User: The target is a DNA-binding protein from Eubacteriales, possibly one domain of it: MQRIRTIDKAYDELKAKDPETAISRHLVRQMVKQGVVPSLPSGNKRLVDVDVLEERIRKIVTGGTIE

The starting binder is a nanobody: QVQLQESGGGLVQAGGSLRLSCAASGSTSSIFYTGWYRQAPGKEREFVAGIFIDGTTVYADSVKGRFTISRDNAKNTVYLQMNSLKPEDTAVYYCAVLLATGGYPTSPDAEPYTYWGQGTQVTVSS

The two are predicted to dock like this:
């Protein structure tokens, strides 16, 4: 089952999985707002796939060059 | 399009310090993340340090406490301060940037771009 969440809930799951993460709620919102992470509209909120969010963060850090 | 130029590499004795610079030119207003990477001969390129648009920094475990990444937005330049250098830090150091597309993408397969510099050699002698 894909983990489709609002931005805030997606951050909550990211933080729960890695409590020491340097990634902030504000940064996740910026990633969505600036097109770094794909999202879908749902009413006045946006939905993200948490697995895609985590993968995109890893790709950003690695420079997109690691399989 | 963005072009990156690394500088500040050189030869230094173990325990010494160097400061690398990554100067960006072109369409720099959309830079979301700048990262430093390194590659020693015969090894895979590895992450060193990175800085996000909001100032959040991340470091590889092997450099925490010795290296510091910082940014000067007025100069479009990101720095890597390298202290307590060891021979195993010897490598070509590259910077790379990820650009944001601006606005909400409508497809989950949309991906941001990453641009790479040419590299600067750091050699740490014992």

Where do they meet?

Expert: The site covers helical target residues, including L27, M31, I60 and V61, and loop residues, notably G35 to S39. The binder, numbered sequentially along its chain, covers the helical part with aromatic side chains and runs CDR3 past Q34 and G35. All structures and outcomes here are model predictions, untested by experiment. Each step edits the template, meaning the best binder so far.

User: With Y to I at position 33, in CDR1, is the binder going to bind worse?

Expert: Yes, far worse in the prediction. Binder Y33 rests on the target's I60 and V61, and with isoleucine no reliable pose emerges. A short, branched chain probably cannot replace the broad ring.

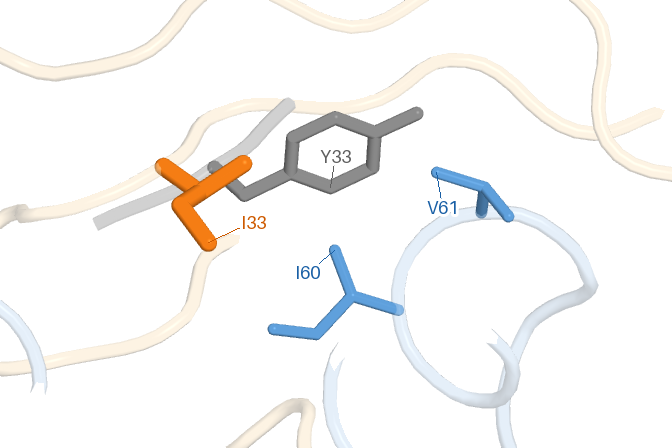
Y to I at position 33, with the old side chain gray, the new orange, and target I60 and V61 blue. Only one of the repeated predictions is pictured each time, with dashes for its possible hydrogen bonds; some don't hold up in repeat predictions, and the text doesn't count them.

User: If you tried L to W at position 98, in CDR3, what would you anticipate?

Expert: Essentially no predicted change, so the template stays. Tryptophan keeps leucine's contact with target I60 and trades V36 for G63, while binder F52 loses I60. These shifts may cancel out.

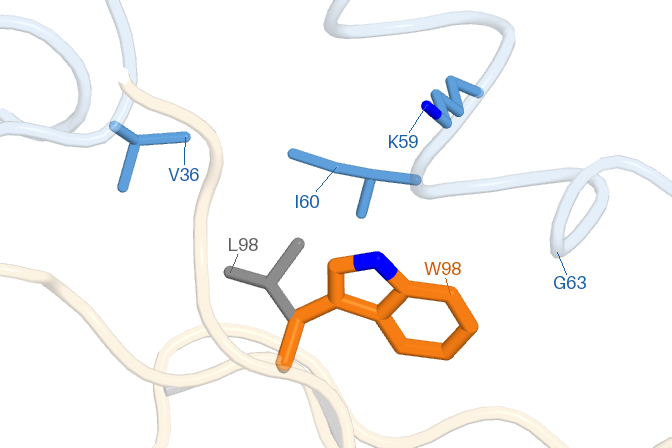
L to W at position 98, beside target V36, K59, I60 and G63.

User: Does S to T at position 107, in CDR3, strengthen or weaken the complex?

Expert: Neither, as modelled, and serine stays. Both residues only graze target P38, so the extra methyl seems to have little to do.

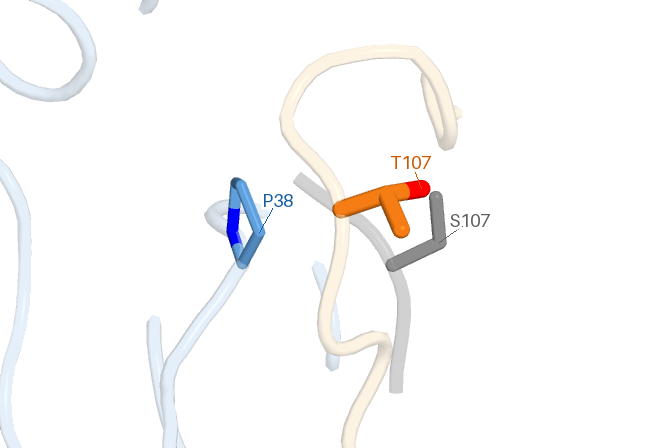
S to T at position 107, near target P38.

User: Is the variant with L to Q at position 98 going to bind worse?

Expert: No, it is predicted to bind better and becomes the template. Glutamine stays against target I60 but leaves V36. Binder Y33 gains a hydrogen bond to the target's V61 backbone and R45 reaches target T65, although hydrogen bonds to I60 and G35 disappear. The benefit may come from neighbors settling differently.

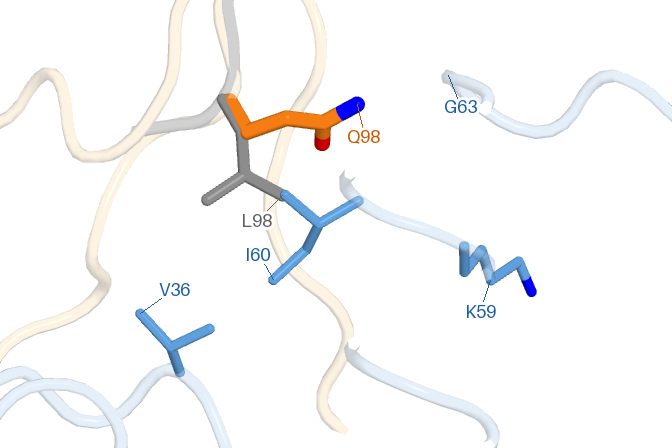
L to Q at position 98, beside target V36, K59, I60 and G63.

User: What would you anticipate from Y to H at position 33, A to L at position 100 and P to A at position 105?

Expert: A steep predicted decline, with no dependable pose. In the template, these residues meet the target at I60 and V61, at Q34, and at G35 and S39, respectively. No single edit can be blamed.

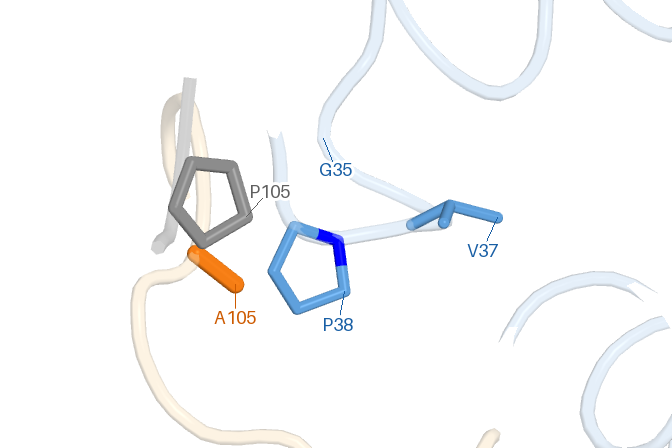
P to A at position 105, beside target G35, V37 and P38.

User: Do G to P at position 102, P to E at position 105 and P to L at position 108 strengthen or weaken the complex?

Expert: They weaken it greatly in the model, leaving the pose uncertain. The original CDR3 residues hydrogen-bond through their backbones to target Q34, S39 and R56, respectively. Moving prolines around could reshape the loop, but the edits are not separated.

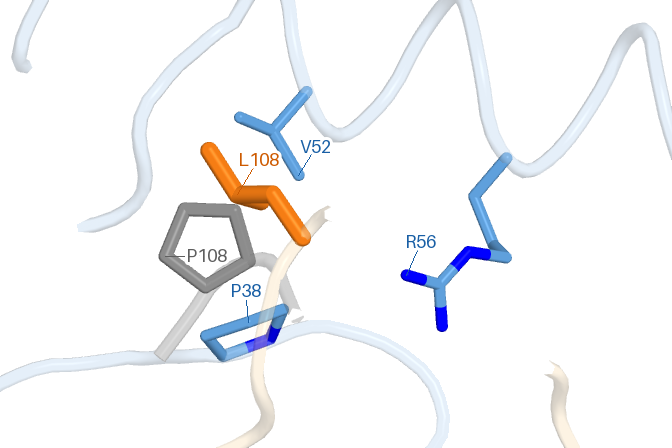
P to L at position 108, near target P38, V52 and R56.

User: Is P to W at position 105 going to make binding worse?

Expert: No, far better by prediction, and it joins the template. Proline lies against target G35, whereas tryptophan spreads across G35, V36, V37, P38 and R56, keeping the backbone hydrogen bond with S39. Binder E111 also gains a salt bridge to target R56. The broad ring apparently covers surface that proline leaves unused.

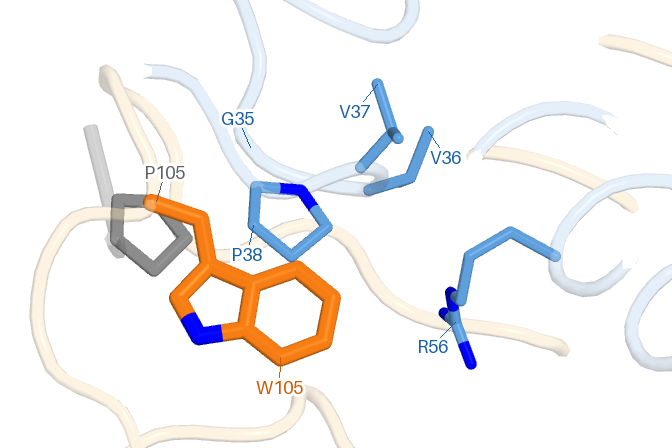
P to W at position 105, beside target G35 to P38 and R56.

User: What would you expect from Y to V at position 33?

Expert: A large predicted decline. Valine touches target I60 but loses tyrosine's packing and hydrogen bond with V61, and binder Y37 loses its bond to V61 too. Being hydrophobic seems insufficient here.

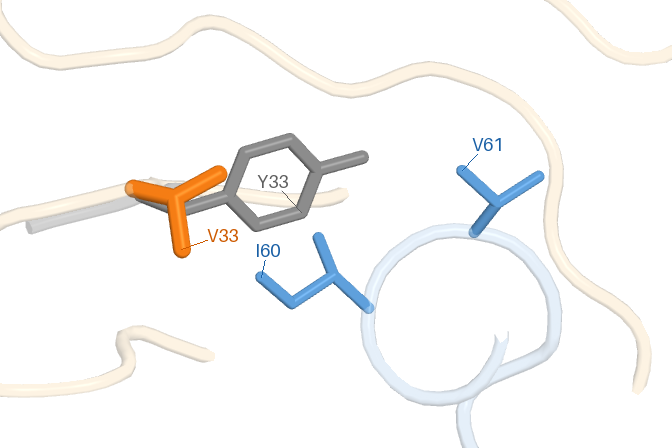
Y to V at position 33, beside target I60 and V61.

User: Does W to T at position 105 strengthen or weaken the complex?

Expert: It weakens it sharply in the model. Threonine retains target G35, P38 and S39 but gives up V36, V37 and R56, and binder E111 loses its salt bridge. New contacts elsewhere in CDR3 apparently cannot replace the ring's coverage.

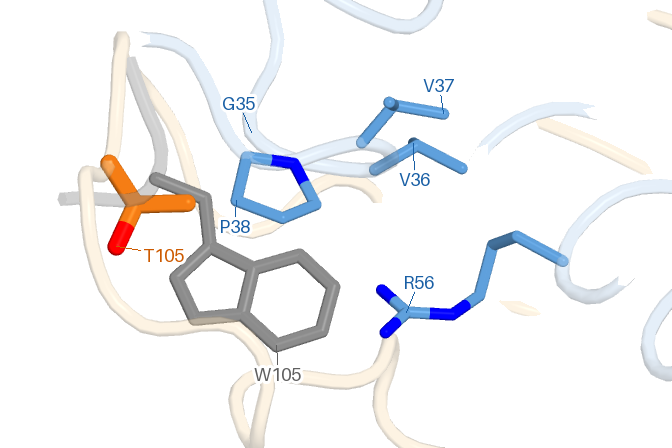
W to T at position 105, beside target G35 to P38 and R56.

User: Will the variant with Y to D at position 33 bind worse?

Expert: Yes, it is predicted to be much worse, with no trustworthy pose. Aspartate removes the ring and would put a charge against the target's nonpolar I60 and V61, which is probably costly.

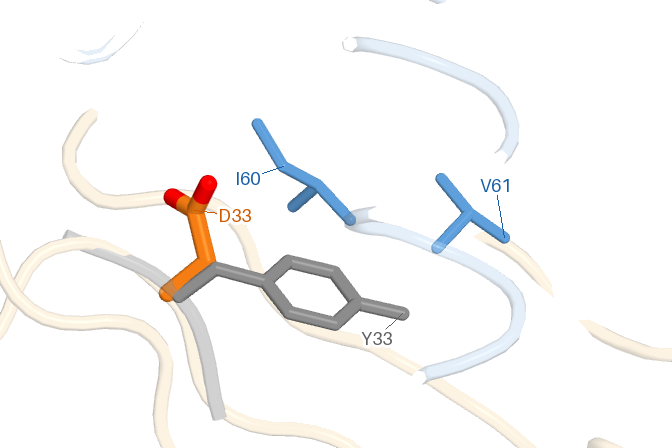
Y to D at position 33, laid onto the earlier design's pose beside target I60 and V61.

User: What if you tried I to F at position 53, T to I at position 101 and T to Y at position 114?

Expert: A predicted improvement, and all three enter the template. In CDR2, F53 lies on target L27 and Q30, where isoleucine only brushed Q30 and Q34. I101 keeps the backbone pairing with target Q34, swapping threonine's additional hydrogen bond for packing on G35. Unlike threonine, Y114 engages the target steadily, covering I60 and G63 and hydrogen-bonding to the I60 backbone. Binder Q98 also bonds to target R56. The credit belongs to the set.

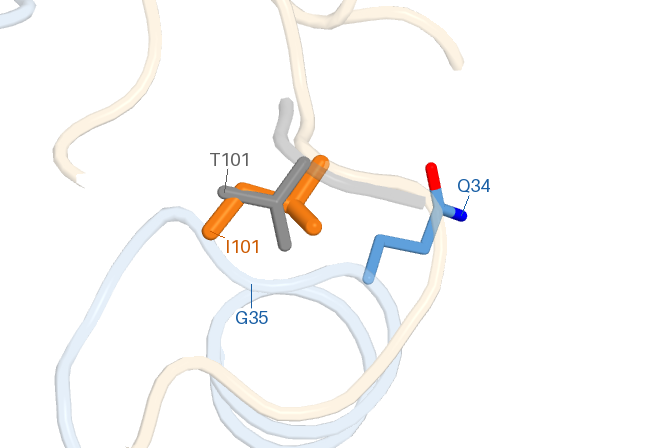
T to I at position 101, beside target Q34 and G35.

User: Does D to S at position 54, in CDR2, strengthen or weaken the complex?

Expert: It is predicted to weaken it greatly. Aspartate only skims target S24, H26 and L27, and serine skims L27, so direct contacts do not explain this. Binder Y33 loses its hydrogen bond to target V61 and F52 moves from V61 to I60, suggesting an indirect effect.

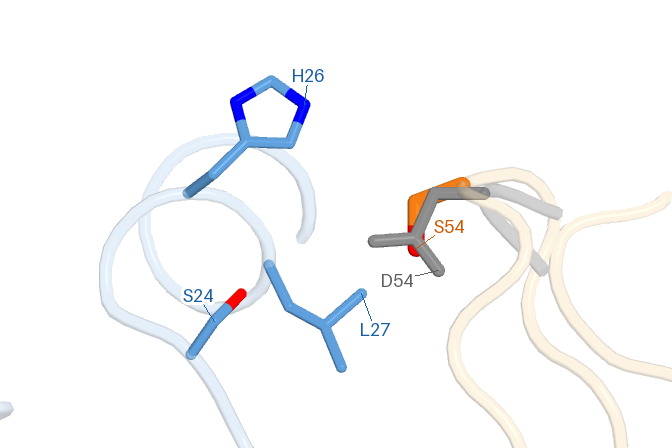
D to S at position 54, near target S24, H26 and L27.

User: Is binding going to be worse with F to L at position 53, I to N at position 101 and T to D at position 106?

Expert: Yes, far worse as computed. L53 loses the ring's hold on target L27 and Q30, and N101 keeps Q34 but loses G35. D106 forms a salt bridge with target R46, which threonine hardly reached, yet the combination still falls short. Binder Y33 also loses its bond to target V61.

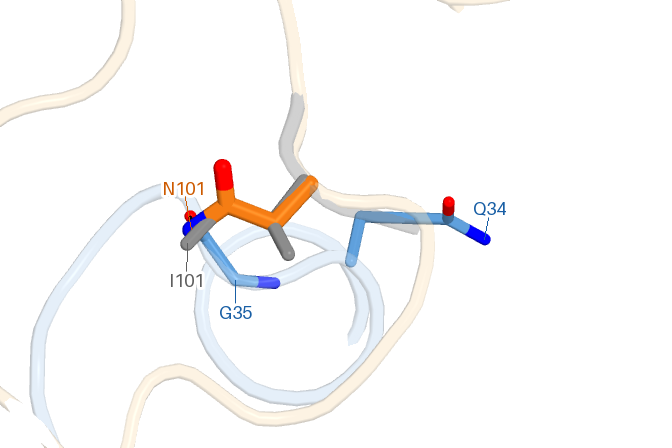
I to N at position 101, beside target Q34 and G35.

User: What would you anticipate from Y to W at position 33?

Expert: Essentially no predicted change, so tyrosine stays. Tryptophan still covers target I60 and V61, with its hydrogen bond going to the backbone of I60 instead of V61. A large aromatic ring that can donate a hydrogen bond seems to be what counts.

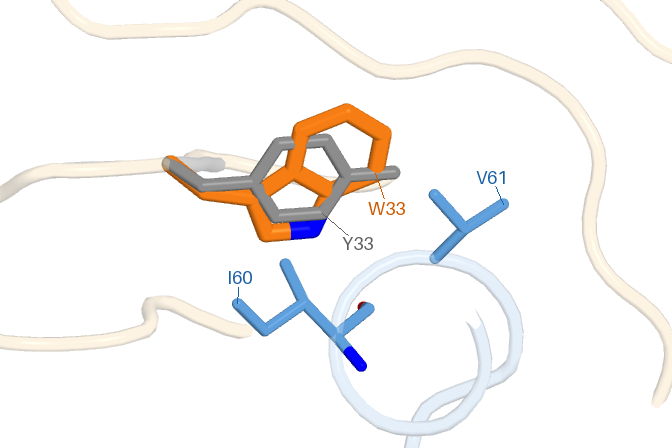
Y to W at position 33, beside target I60 and V61.

User: Do F to T at position 32, I to T at position 101 and Y to F at position 104 strengthen or weaken the complex?

Expert: They weaken it severely in the model, and no convincing pose remains. In CDR1, F32 normally spans target L27, Q30, M31, Q34 and V36, while I101 meets Q34 and G35, and Y104 meets V32, K33 and R46. Losing the F32 ring is a plausible cause, since earlier templates tolerate T101, but it is not isolated.

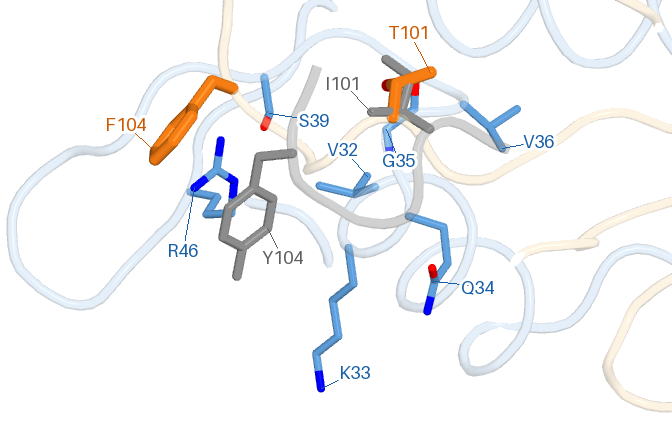
Y to F at position 104 and I to T at position 101, near target V32 to V36, S39 and R46.

User: Will F to V at position 32, F to T at position 53 and G to D at position 102 make binding worse?

Expert: Yes, predicted binding is far worse, and the placement is unreliable. Both rings on target L27 and Q30 vanish, and aspartate restricts a backbone that pairs with target Q34. Any of these could contribute.

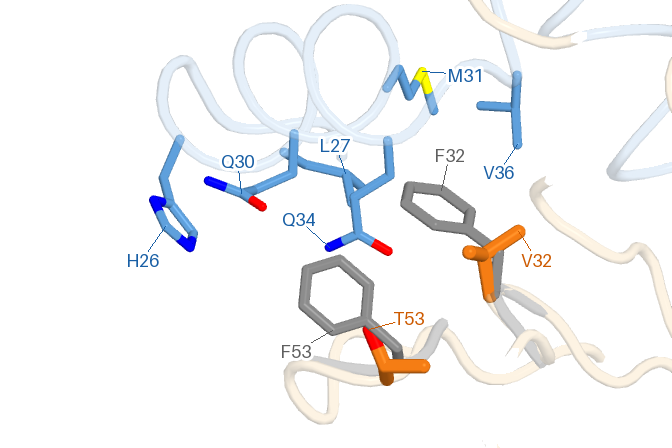
F to V at position 32 and F to T at position 53, laid onto the earlier design's pose near target L27, Q30 and M31.

User: What would you expect from Y to M at position 33?

Expert: A large predicted decline. Methionine reaches target I60 but neither packs against V61 nor bonds to its backbone. A flexible chain appears to be a poor substitute for the ring.

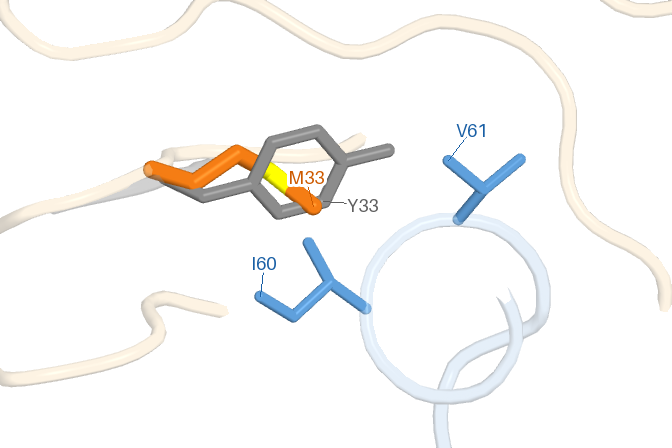
Y to M at position 33, beside target I60 and V61.

User: Does Y to R at position 104 strengthen or weaken the complex?

Expert: It weakens it greatly, by prediction. Tyrosine lies against target V32, K33 and R46, while arginine finds no lasting contact, perhaps repelled by those positive charges. Binder Q98 also loses its bond to target R56.

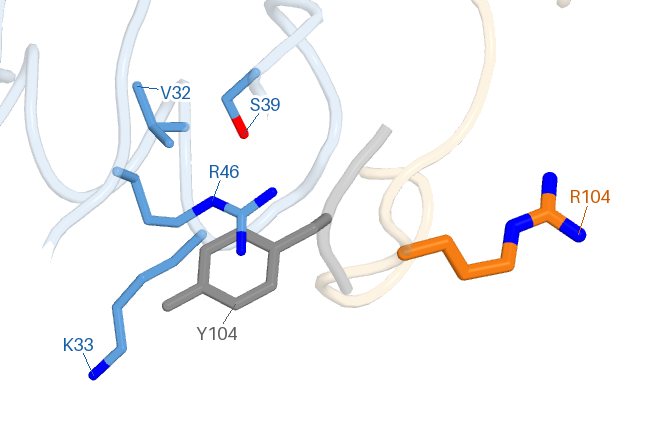
Y to R at position 104, near target V32, K33, S39 and R46.

User: Which design comes out best overall?

Expert: The template carrying F53, Q98, I101, W105 and Y114. It has a confidently modelled interface and is predicted to bind far better than the start.

Its sequence is: QVQLQESGGGLVQAGGSLRLSCAASGSTSSIFYTGWYRQAPGKEREFVAGIFFDGTTVYADSVKGRFTISRDNAKNTVYLQMNSLKPEDTAVYYCAVQLAIGGYWTSPDAEPYYYWGQGTQVTVSS

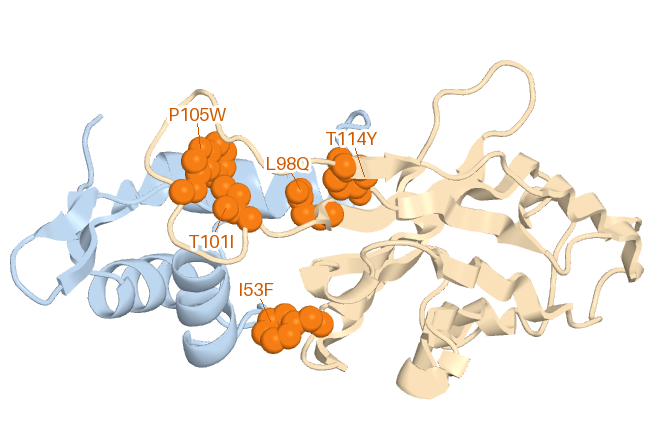
The final complex, with the target pale blue, the binder pale orange and side chains that differ from the start as orange spheres.

User: What does this target want from a binder?

Expert: The predictions favor broad aromatic side chains: tyrosine or tryptophan at binder position 33 over target I60 and V61, tryptophan at 105 across G35 to P38, and tyrosine at 104 beside K33 and R46. Binder F32 and F53 cover the target's L27 patch and Y114 covers I60, though their evidence comes only from combined edits.

They also favor glutamine at binder position 98 and aspartate at 54. The best model has binder Y37 bonding to the target backbone around V61, and binder positions 101 to 103 pairing with the backbone of target Q34 and G35. The predictions argue against aliphatic or acidic residues at binder position 33, small residues at 105, serine at 54 and arginine at 104.